A binder for this site has to deal with mixed chemistry: charged side chains that are comfortable in water lie beside small nonpolar groups and exposed backbone, spread over a helix end, strands and loops. The target is a bacterial periplasmic or secreted lipoprotein, possibly a single domain of it, and the binder is a nanobody (VHH).

Target sequence: MGTIPVLKPSEVSAILERLGFAVTRQRGSHKQFRHPDGRGTTVPFHKGRDISPILLRQIAHDISMNIEDFLSHKK

Starting nanobody: QVQLQESGGGLVEAGGSLRLSCLGSGLISSLAGVGWFRQAPGKEREFVASIISRNGFTNYADSVKGRFTISRDNAKNTVYLQMSSLKPEDTAVYYCAGVDSDGAKVWGQGTQVTVSS

Computed backbone of the complex, before any changes:
């Protein structure tokens, strides 16, 4: 299977929203995402900085998903 | 703080349809997202469907895709779960839940759905 990509923060946000996570509080350059089931994670929105594969794995872990399932919702 | 109240549960034959309603005590559109969950006896509560207030995106558990539809009617301050092609395994207490703009969770009291074979 392929390498874990580097994604833009907007692409990660779109994946999270497709999974039912809504943006709630934003603190500086970080947006908080929460699901009605209580899961949550935080995504940094720094200008010119993409989300590394290490951070993508952490985001997937925060929401109790493996990275492959998480990435399958990219579109 | 918005409070949620479910209604519309009942007994229905397999293959039948039922619509659940989730009414807010305050504006349900002020919640960042609203979802439906269910819990069968002896099982853990599981996700069924959700809708995001900002963009209307919906998400469904695989077990209900194609059979259930979540929707909202802001004029009636209500989120719906339209259930079709019901199966005995859909029998559960169904809960409406939401997350407010601060990330706090709210849960309804639950409504029983029983699907007879």
């Amino acid at each position: 299977m392929g390498t874990i990509p580097v994604l833009k923060p907007s692409e990660v946000s779109a994946i999270l929203e497709r999974l039912g996570f809504a943006v709630t509080r934003q603190r500086g350059s970080h947006k908080q995402f929460r699901h009605p089931d209580g899961r949550g994670t935080t995504v940094p929105f720094h200008k010119g900085r993409d989300i590394s594969p290490i951070l993508l794995r952490q985001i997937a872990h925060d929401i109790s998903m493996n990275i492959e399932d998480f990435l399958s919702h990219k579109k | 703080q918005v409070q949620l109240q479910e209604s519309g549960g009942g007994l229905v034959e397999a293959g039948g349809s039922l619509r659940l309603s989730c009414l807010g005590s305050g504006l349900i559109s002020s919640l960042a997202g609203v979802g439906w969950f269910r819990q069968a006896p002896g099982k853990e509560r599981e996700f069924v469907a959700s809708i995001i207030s900002r963009n209307g995106f919906t998400n469904y558990a695989d077990s209900v895709k194609g059979r259930f539809t979540i929707s909202r009617d802001n004029a009636k301050n209500t989120v719906y779960l339209q259930m079709s092609s019901l199966k005995p395994e859909d029998t559960a207490v169904y809960y409406c839940a939401g997350v407010d703009s601060d990330g706090a969770k709210v849960w309804g009291q639950g409504t029983q759905v029983t699907v007879s074979s």

Every verdict on binding is a prediction drawn from a computed structure of the interface, with nothing measured. Residues are numbered sequentially along each chain, not by an antibody scheme, and all changes are in the binder.

In the starting model, the binder's CDR2 loop meets the end of the target's helix. Its Arg54 forms a salt bridge with target Glu17, its Asn55 hydrogen-bonds to the same residue, and its Ile52, Phe57 and Asn59 lie against the helix end and the residues just beyond. In CDR3, Val99 rests on target Arg34 and Pro36, and Asp102 pairs with target Arg25. Framework Phe37 and Phe47 cover the target from His35 to Asp37. This design is the first running best.

Candidate 1 combines p.Ala32Arg in CDR1 with p.Ile52Leu and p.Phe57Tyr in CDR2, and is a poorer predicted binder. In the running best, Ala32 just grazes target Ala22, Val23 and Thr24, while Ile52 lies on target Glu17, Gly20 and Ala22, and Phe57 on target Glu17 and Arg18. The candidate cannot be placed reliably, so its contacts are unknown. Arginine may be too large beside that strand, but the three changes cannot be separated.

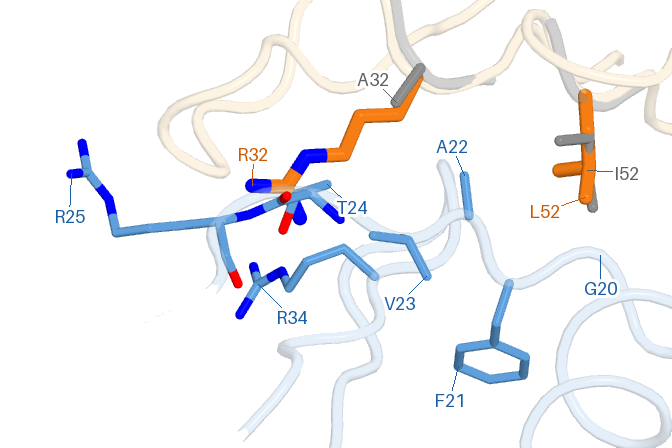
Changes p.Ile52Leu and p.Ala32Arg are overlaid on the earlier pose, with old side chains in gray, new ones in orange, and target Gly20 to Arg25 and Arg34 in blue. The close-ups each come from a single predicted structure, whose polar contacts are dashed; some don't hold up in repeat predictions, and the text doesn't count them.

Candidate 2, with p.Arg54Gly and p.Phe57Tyr in CDR2, is disfavored by the calculation. Glycine has no side chain to replace the salt bridge from Arg54 to target Glu17, and tyrosine adds a hydroxyl to the ring that lies on target Glu17 and Arg18. The missing charge is a plausible cause, though there is no dependable model of the complex to support it.

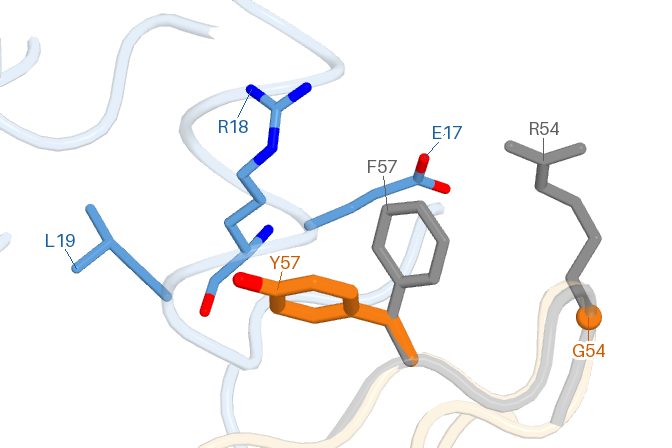
Changes p.Phe57Tyr and p.Arg54Gly are laid onto the earlier pose beside target Glu17, Arg18 and Leu19.

Candidate 3 carries p.Ser101Ala, p.Ala104Glu and p.Lys105Asn in CDR3, and is predicted to bind about as well as the running best. Ser101 and Lys105 only brush the target, whereas Ala101 makes a backbone-to-backbone hydrogen bond with target Arg25, and Asn105 bonds to target Arg34 and the Pro36 backbone. Binder position 104 has no lasting contact either way. Elsewhere, Ile52 reaches target Phe21, the Gly103 backbone bonds to target Arg34, and Asn59 leaves target Leu19. The added hydrogen bonds may merely replace bonds to water. The changes are not kept.

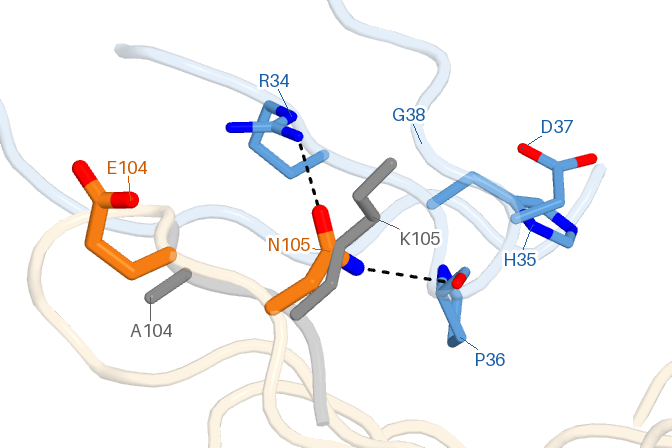
Changes p.Lys105Asn and p.Ala104Glu are shown with target Arg34 to Gly38.

Candidate 4 pairs p.Ser50Arg in CDR2 with p.Gly98Trp in CDR3, and is predicted to bind much more weakly. Ser50 lightly touches target Gly20 and His35, and Gly98 is just within reach of target Pro36. Both replacements are far larger, so crowding is a reasonable inference, but the complex is too uncertain to show it.

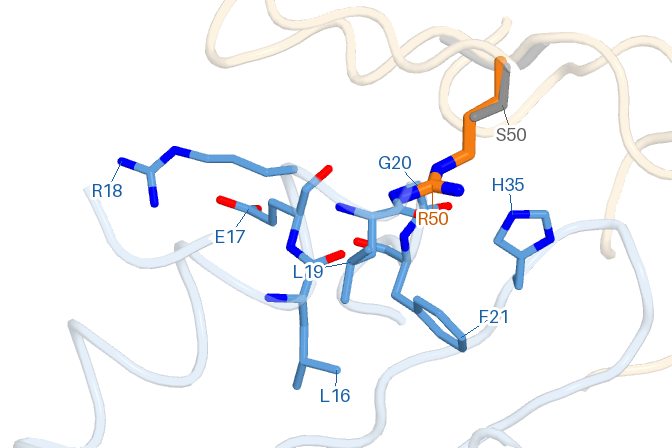
Change p.Ser50Arg is overlaid on the earlier pose among target Leu16 to Phe21 and His35.

With p.Asn55Arg and p.Asn59Phe in CDR2 and p.Ala97Val in CDR3, candidate 5 is strongly disfavored. It gives up two hydrogen-bonding amides: Asn55, which serves target Glu17, and Asn59, which bonds to the target's Arg18 backbone and lies against Arg18 and Leu19. Ala97 has only marginal contact with target Pro36. All three side chains grow, and without a trustworthy pose the loss cannot be assigned to any one.

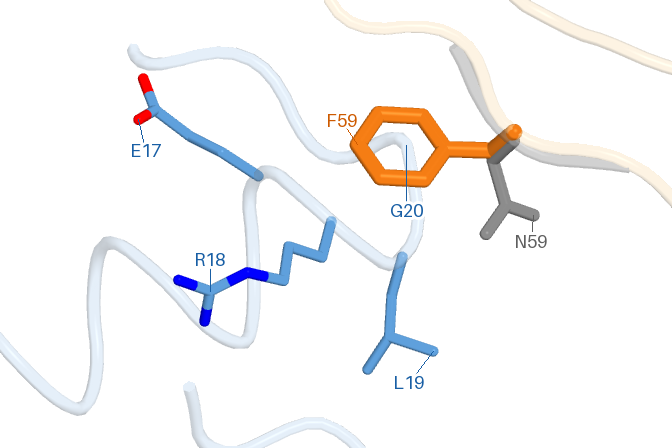
Change p.Asn59Phe is placed on the earlier pose next to target Glu17 to Gly20.

Candidate 6 brings p.Gly33Asp, p.Asn59Gln and p.Val99Gln, one in each CDR, and is a much poorer predicted binder. No reliable placement emerges. Aspartate puts a charge where Gly33 skims the nonpolar target residues Ala22 and Pro36. One glutamine lengthens the amide that reaches the target's Arg18 backbone, and the other replaces the valine on target Arg34 and Pro36. Burying polar groups near that proline may be costly.

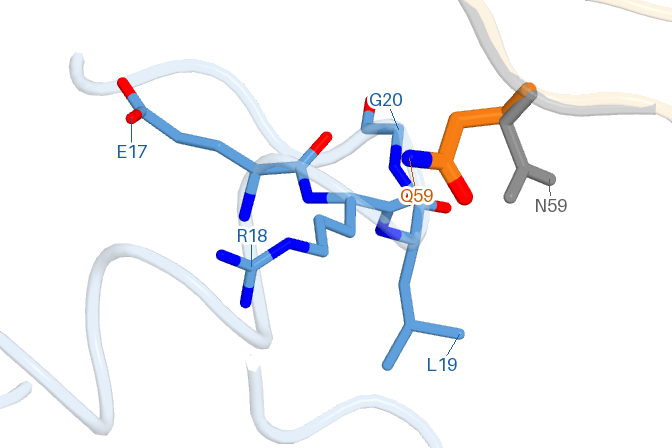
Change p.Asn59Gln is superimposed on the earlier pose with target Glu17 to Gly20.

Candidate 7, p.Ala32Ser in CDR1 plus p.Gly103Ala in CDR3, is predicted to bind more weakly. Ala32 sits lightly against target Ala22 to Thr24, and Gly103 against target Thr24 and Arg34. Such faint contacts do not explain why two small additions matter, and the new pose is uncertain. The starting design remains the running best.

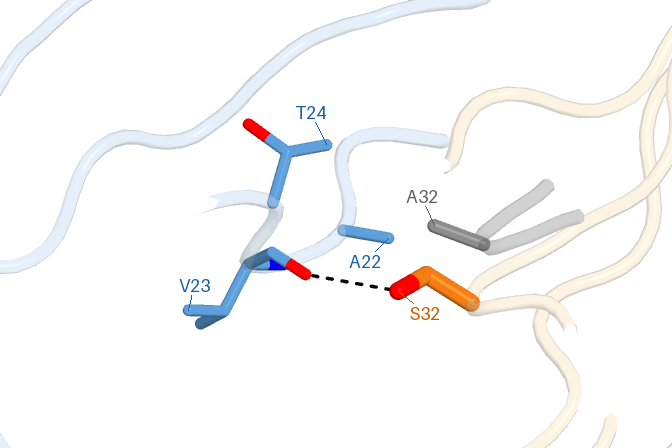
Change p.Ala32Ser is shown beside target Ala22, Val23 and Thr24.

Candidate 8 makes the single CDR1 change p.Gly33Val and is a better predicted binder. Where glycine hardly reaches target Ala22 and Pro36, valine settles against both. Its compact hydrocarbon side chain probably fills a gap between two nonpolar surfaces, without burying any group that needs a hydrogen-bond partner. As the only change, it earns the credit, and this candidate becomes the running best.

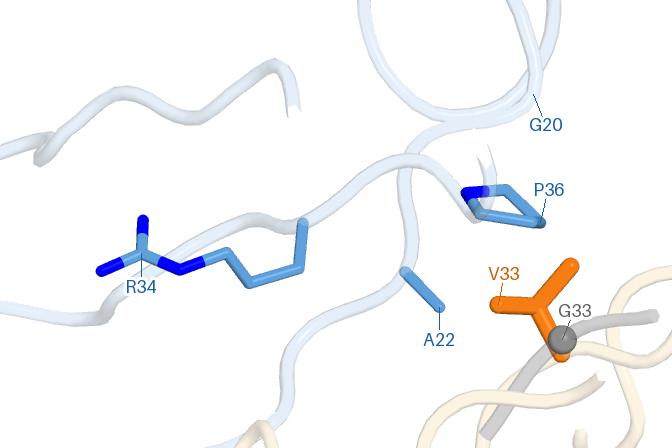
Change p.Gly33Val is shown with target Gly20, Ala22, Arg34 and Pro36.

Candidate 9 adds p.Phe57Ile in CDR2 and p.Ser101Ala in CDR3, and the calculation favors it. Ile57 keeps the contact with target Glu17 but not the one phenylalanine has with target Arg18, and binder Ile52 loses its hold on target Gly20. Ala101 forms a main-chain hydrogen bond with the target's Arg25 backbone, which serine only approaches. That bond also appears in candidate 3 without a net gain, so neither change can be credited alone. Both are carried forward.

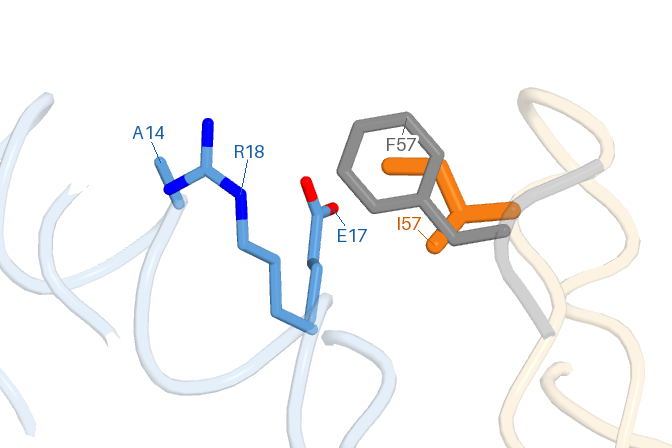
Change p.Phe57Ile is shown near target Ala14, Glu17 and Arg18.

Candidate 10 applies p.Val33Gly and is predicted to bind far more weakly. The packing against target Ala22 and Pro36 fades to a light touch. This mirrors candidate 8 in a different background, strengthening the inference that the space between those residues needs filling. Val33 stays.

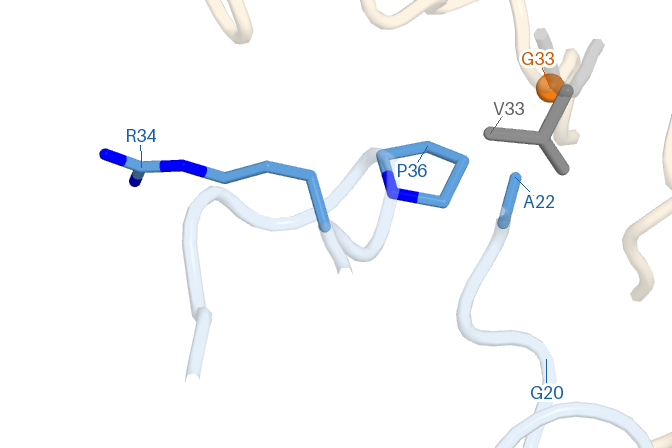
Change p.Val33Gly is shown with target Gly20, Ala22, Arg34 and Pro36.

Candidate 11 combines p.Ala32Glu, p.Val33Gly and p.Ile57Phe, and is a far poorer predicted binder. It has no dependable pose. Removing the valine from target Ala22 and Pro36 could suffice, given candidate 10. That leaves unresolved the effects of a glutamate beside target Ala22 to Thr24 and of a ring restored near target Glu17.

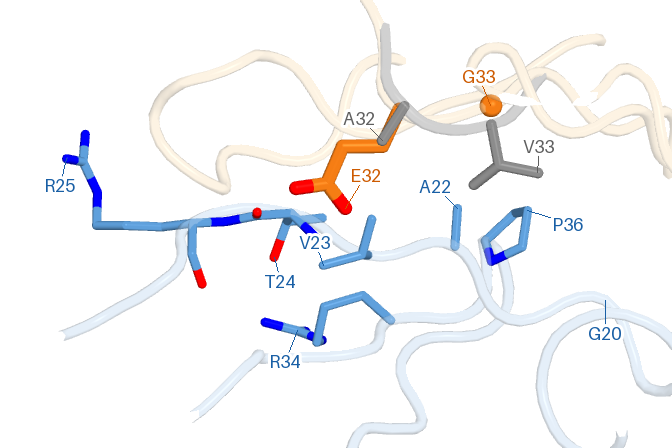
Changes p.Val33Gly and p.Ala32Glu are overlaid on the earlier pose near target Ala22 to Arg25, Arg34 and Pro36.

Candidate 12, p.Ala32His alone, is disfavored. Locally, histidine does more than alanine: it hydrogen-bonds to the backbone of target Val23 and Thr24 and leans on Thr24. However, binder Ala101 and Asp102 lose their hydrogen bond and salt bridge to target Arg25, and binder Asn59 comes off target Gly20. The larger CDR1 residue seems to gain its contacts at the expense of more useful ones elsewhere.

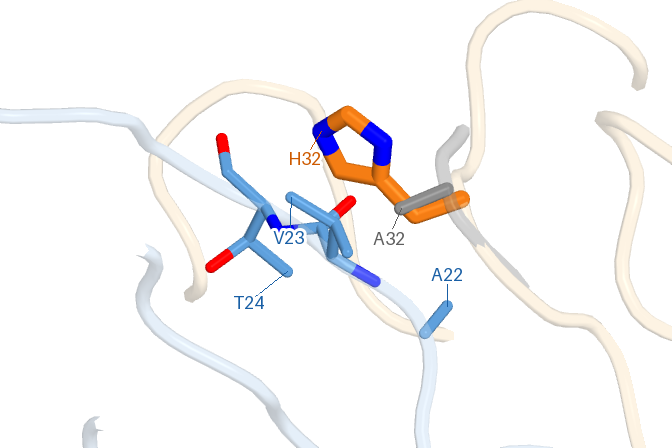
Change p.Ala32His is shown against target Ala22, Val23 and Thr24.

For candidate 13, with p.Asn55Tyr in CDR2 and p.Asp100Glu in CDR3, predicted binding is much weaker. Tyrosine rests against target Glu17 in place of the asparagine's hydrogen bond, while binder position 100 still only grazes target Thr24. Both salt bridges disappear, Arg54 with target Glu17 and Asp102 with target Arg25. Losing this polar network probably explains the drop, although neither change is tested separately.

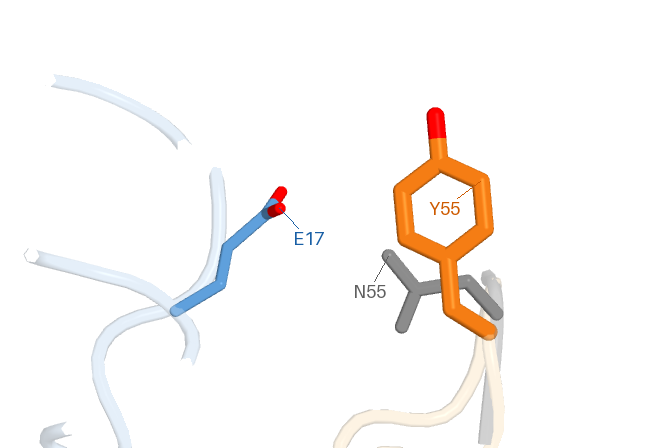
Change p.Asn55Tyr is shown with target Glu17.

Candidate 14 has only p.Asn59Tyr, in CDR2, and the calculation strongly disfavors it. The ring spreads over target Arg18, Leu19 and Gly20, and the asparagine's hydrogen bond to the Arg18 backbone is gone. In CDR3, Lys105 gains contact with target Gly38, while Asp102 loses its salt bridge to target Arg25. These distant effects suggest that bulk at position 59 shifts how the whole nanobody sits.

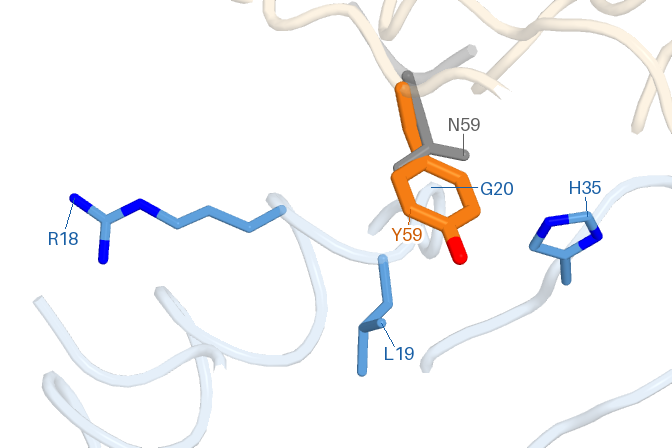
Change p.Asn59Tyr is shown beside target Arg18, Leu19, Gly20 and His35.

Candidate 15 joins p.Asn59Val in CDR2 to p.Val99Pro and p.Lys105Ser in CDR3, and is predicted to bind more tightly. Val59 gives up the bond to the target's Arg18 backbone and only skims that region, so this bond is dispensable here. Pro99 lies on target Thr24 and Arg34, where valine lies on Arg34 and Pro36. Ser105 turns the lysine's glancing contact into hydrogen bonds with the backbone of target Pro36 and Gly38. Binder Ala32 now fits against target Ala22 and Thr24, though Ala101 loses its bond to target Arg25. Proline may stiffen CDR3 in a suitable shape while the short serine reaches the target's loop, but their shares are unknown. All three changes enter the running best.

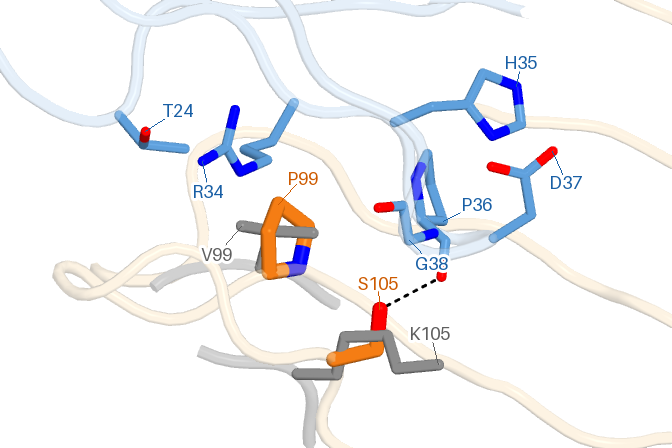
Changes p.Val99Pro and p.Lys105Ser are shown with target Thr24 and Arg34 to Gly38.

Candidate 16, with p.Val59Asn and p.Ser105Asn, is a much poorer predicted binder. Asn59 recovers the hydrogen bond to the target's Arg18 backbone and rests on Leu19. Asn105 keeps the bond to the target's Pro36 backbone but misses Gly38. A small hydroxyl may fit that loop better than an amide, or valine may be cheaper to remove from water at position 59. The contacts alone do not account for so large a loss.

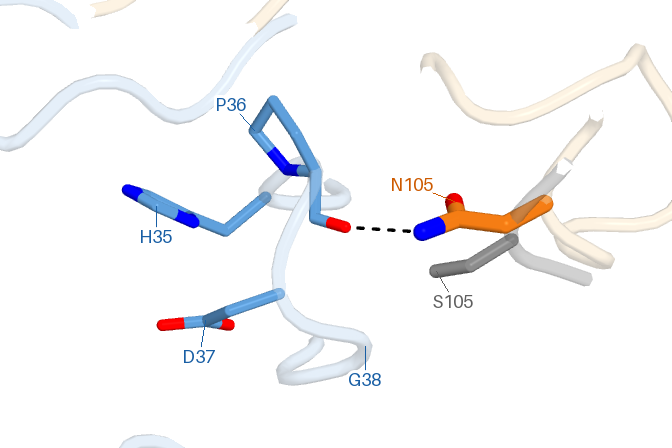
Change p.Ser105Asn is shown next to target His35 to Gly38.

Candidate 17 introduces p.Ser50His in CDR2 with p.Pro99Asp and p.Gly103Asp in CDR3, and is heavily disfavored. It removes the proline that sits on target Thr24 and Arg34. It also enlarges two residues that scarcely meet the target, Ser50 near target Gly20 and Pro36, and Gly103 near target Arg34. Acids might seem natural partners for that arginine, but a salt bridge needs suitable geometry, and no credible pose is found.

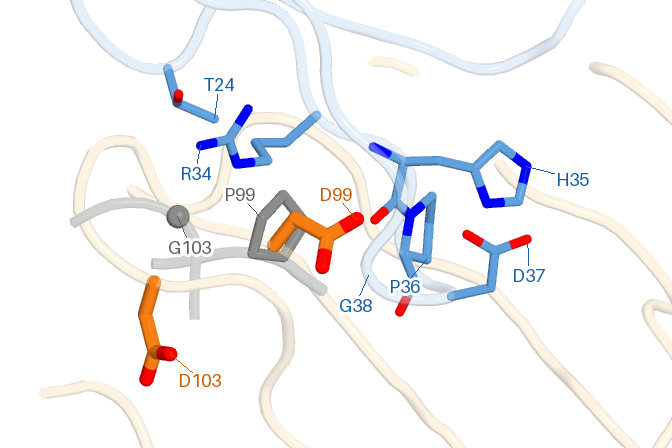
Changes p.Pro99Asp and p.Gly103Asp are laid onto the earlier pose with target Thr24 and Arg34 to Gly38.

Candidate 18 makes the CDR3 change p.Ala101Asp, and predicted binding is essentially unchanged. Alanine at this stage only brushes target Thr24 and Arg25, whereas aspartate hydrogen-bonds to Arg25 through its own backbone. The new carboxylate forms no salt bridge, which may be why it adds nothing. Ala101 is retained.

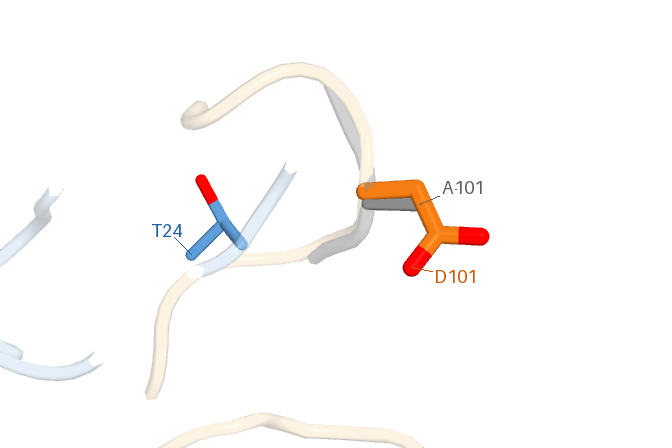
Change p.Ala101Asp is shown near target Thr24.

The overall best is candidate 15, a far better predicted binder than the start, with a confidently modeled interface. It carries p.Gly33Val, p.Phe57Ile, p.Asn59Val, p.Val99Pro, p.Ser101Ala and p.Lys105Ser.

Final nanobody: QVQLQESGGGLVEAGGSLRLSCLGSGLISSLAVVGWFRQAPGKEREFVASIISRNGITVYADSVKGRFTISRDNAKNTVYLQMSSLKPEDTAVYYCAGPDADGASVWGQGTQVTVSS

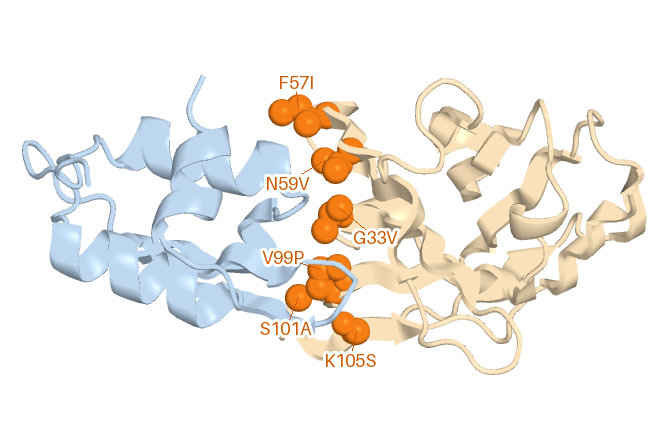
The final complex is shown with the target in pale blue, the binder in pale orange, and side chains that differ from the start as orange spheres.

Against this target, the predictions favor compact nonpolar packing flanked by specific polar contacts. The clearest preference is valine at binder position 33, against target Ala22 and Pro36, supported by single changes in both directions. Around it, the favored design has Ala32 on target Ala22 and Thr24, Ile52 on target Glu17 and Ala22, and Pro99 on target Thr24 and Arg34. Framework Phe37 and Phe47 cover target His35 to Asp37, although neither is ever varied.

On the polar side, the predictions favor keeping binder Arg54 and Asn55 on target Glu17, and binder Asp102 on target Arg25. Every candidate seen to lose that last salt bridge is disfavored. Serine at binder position 105, bonded to the target's Pro36 and Gly38 backbone, and branched aliphatic residues at 57 and 59 also belong to the favored design, though, like Pro99, they are supported only in combination.

The calculation argues against glycine at binder position 33, histidine at 32 and an aromatic ring at 59. Less certainly, because the changes come in groups, it also argues against larger residues at 50, 55, 98 and 103, and against polar ones at 33 and 99. An extra hydrogen bond does not by itself promise tighter predicted binding, especially when the side chain that makes it disturbs an existing salt bridge.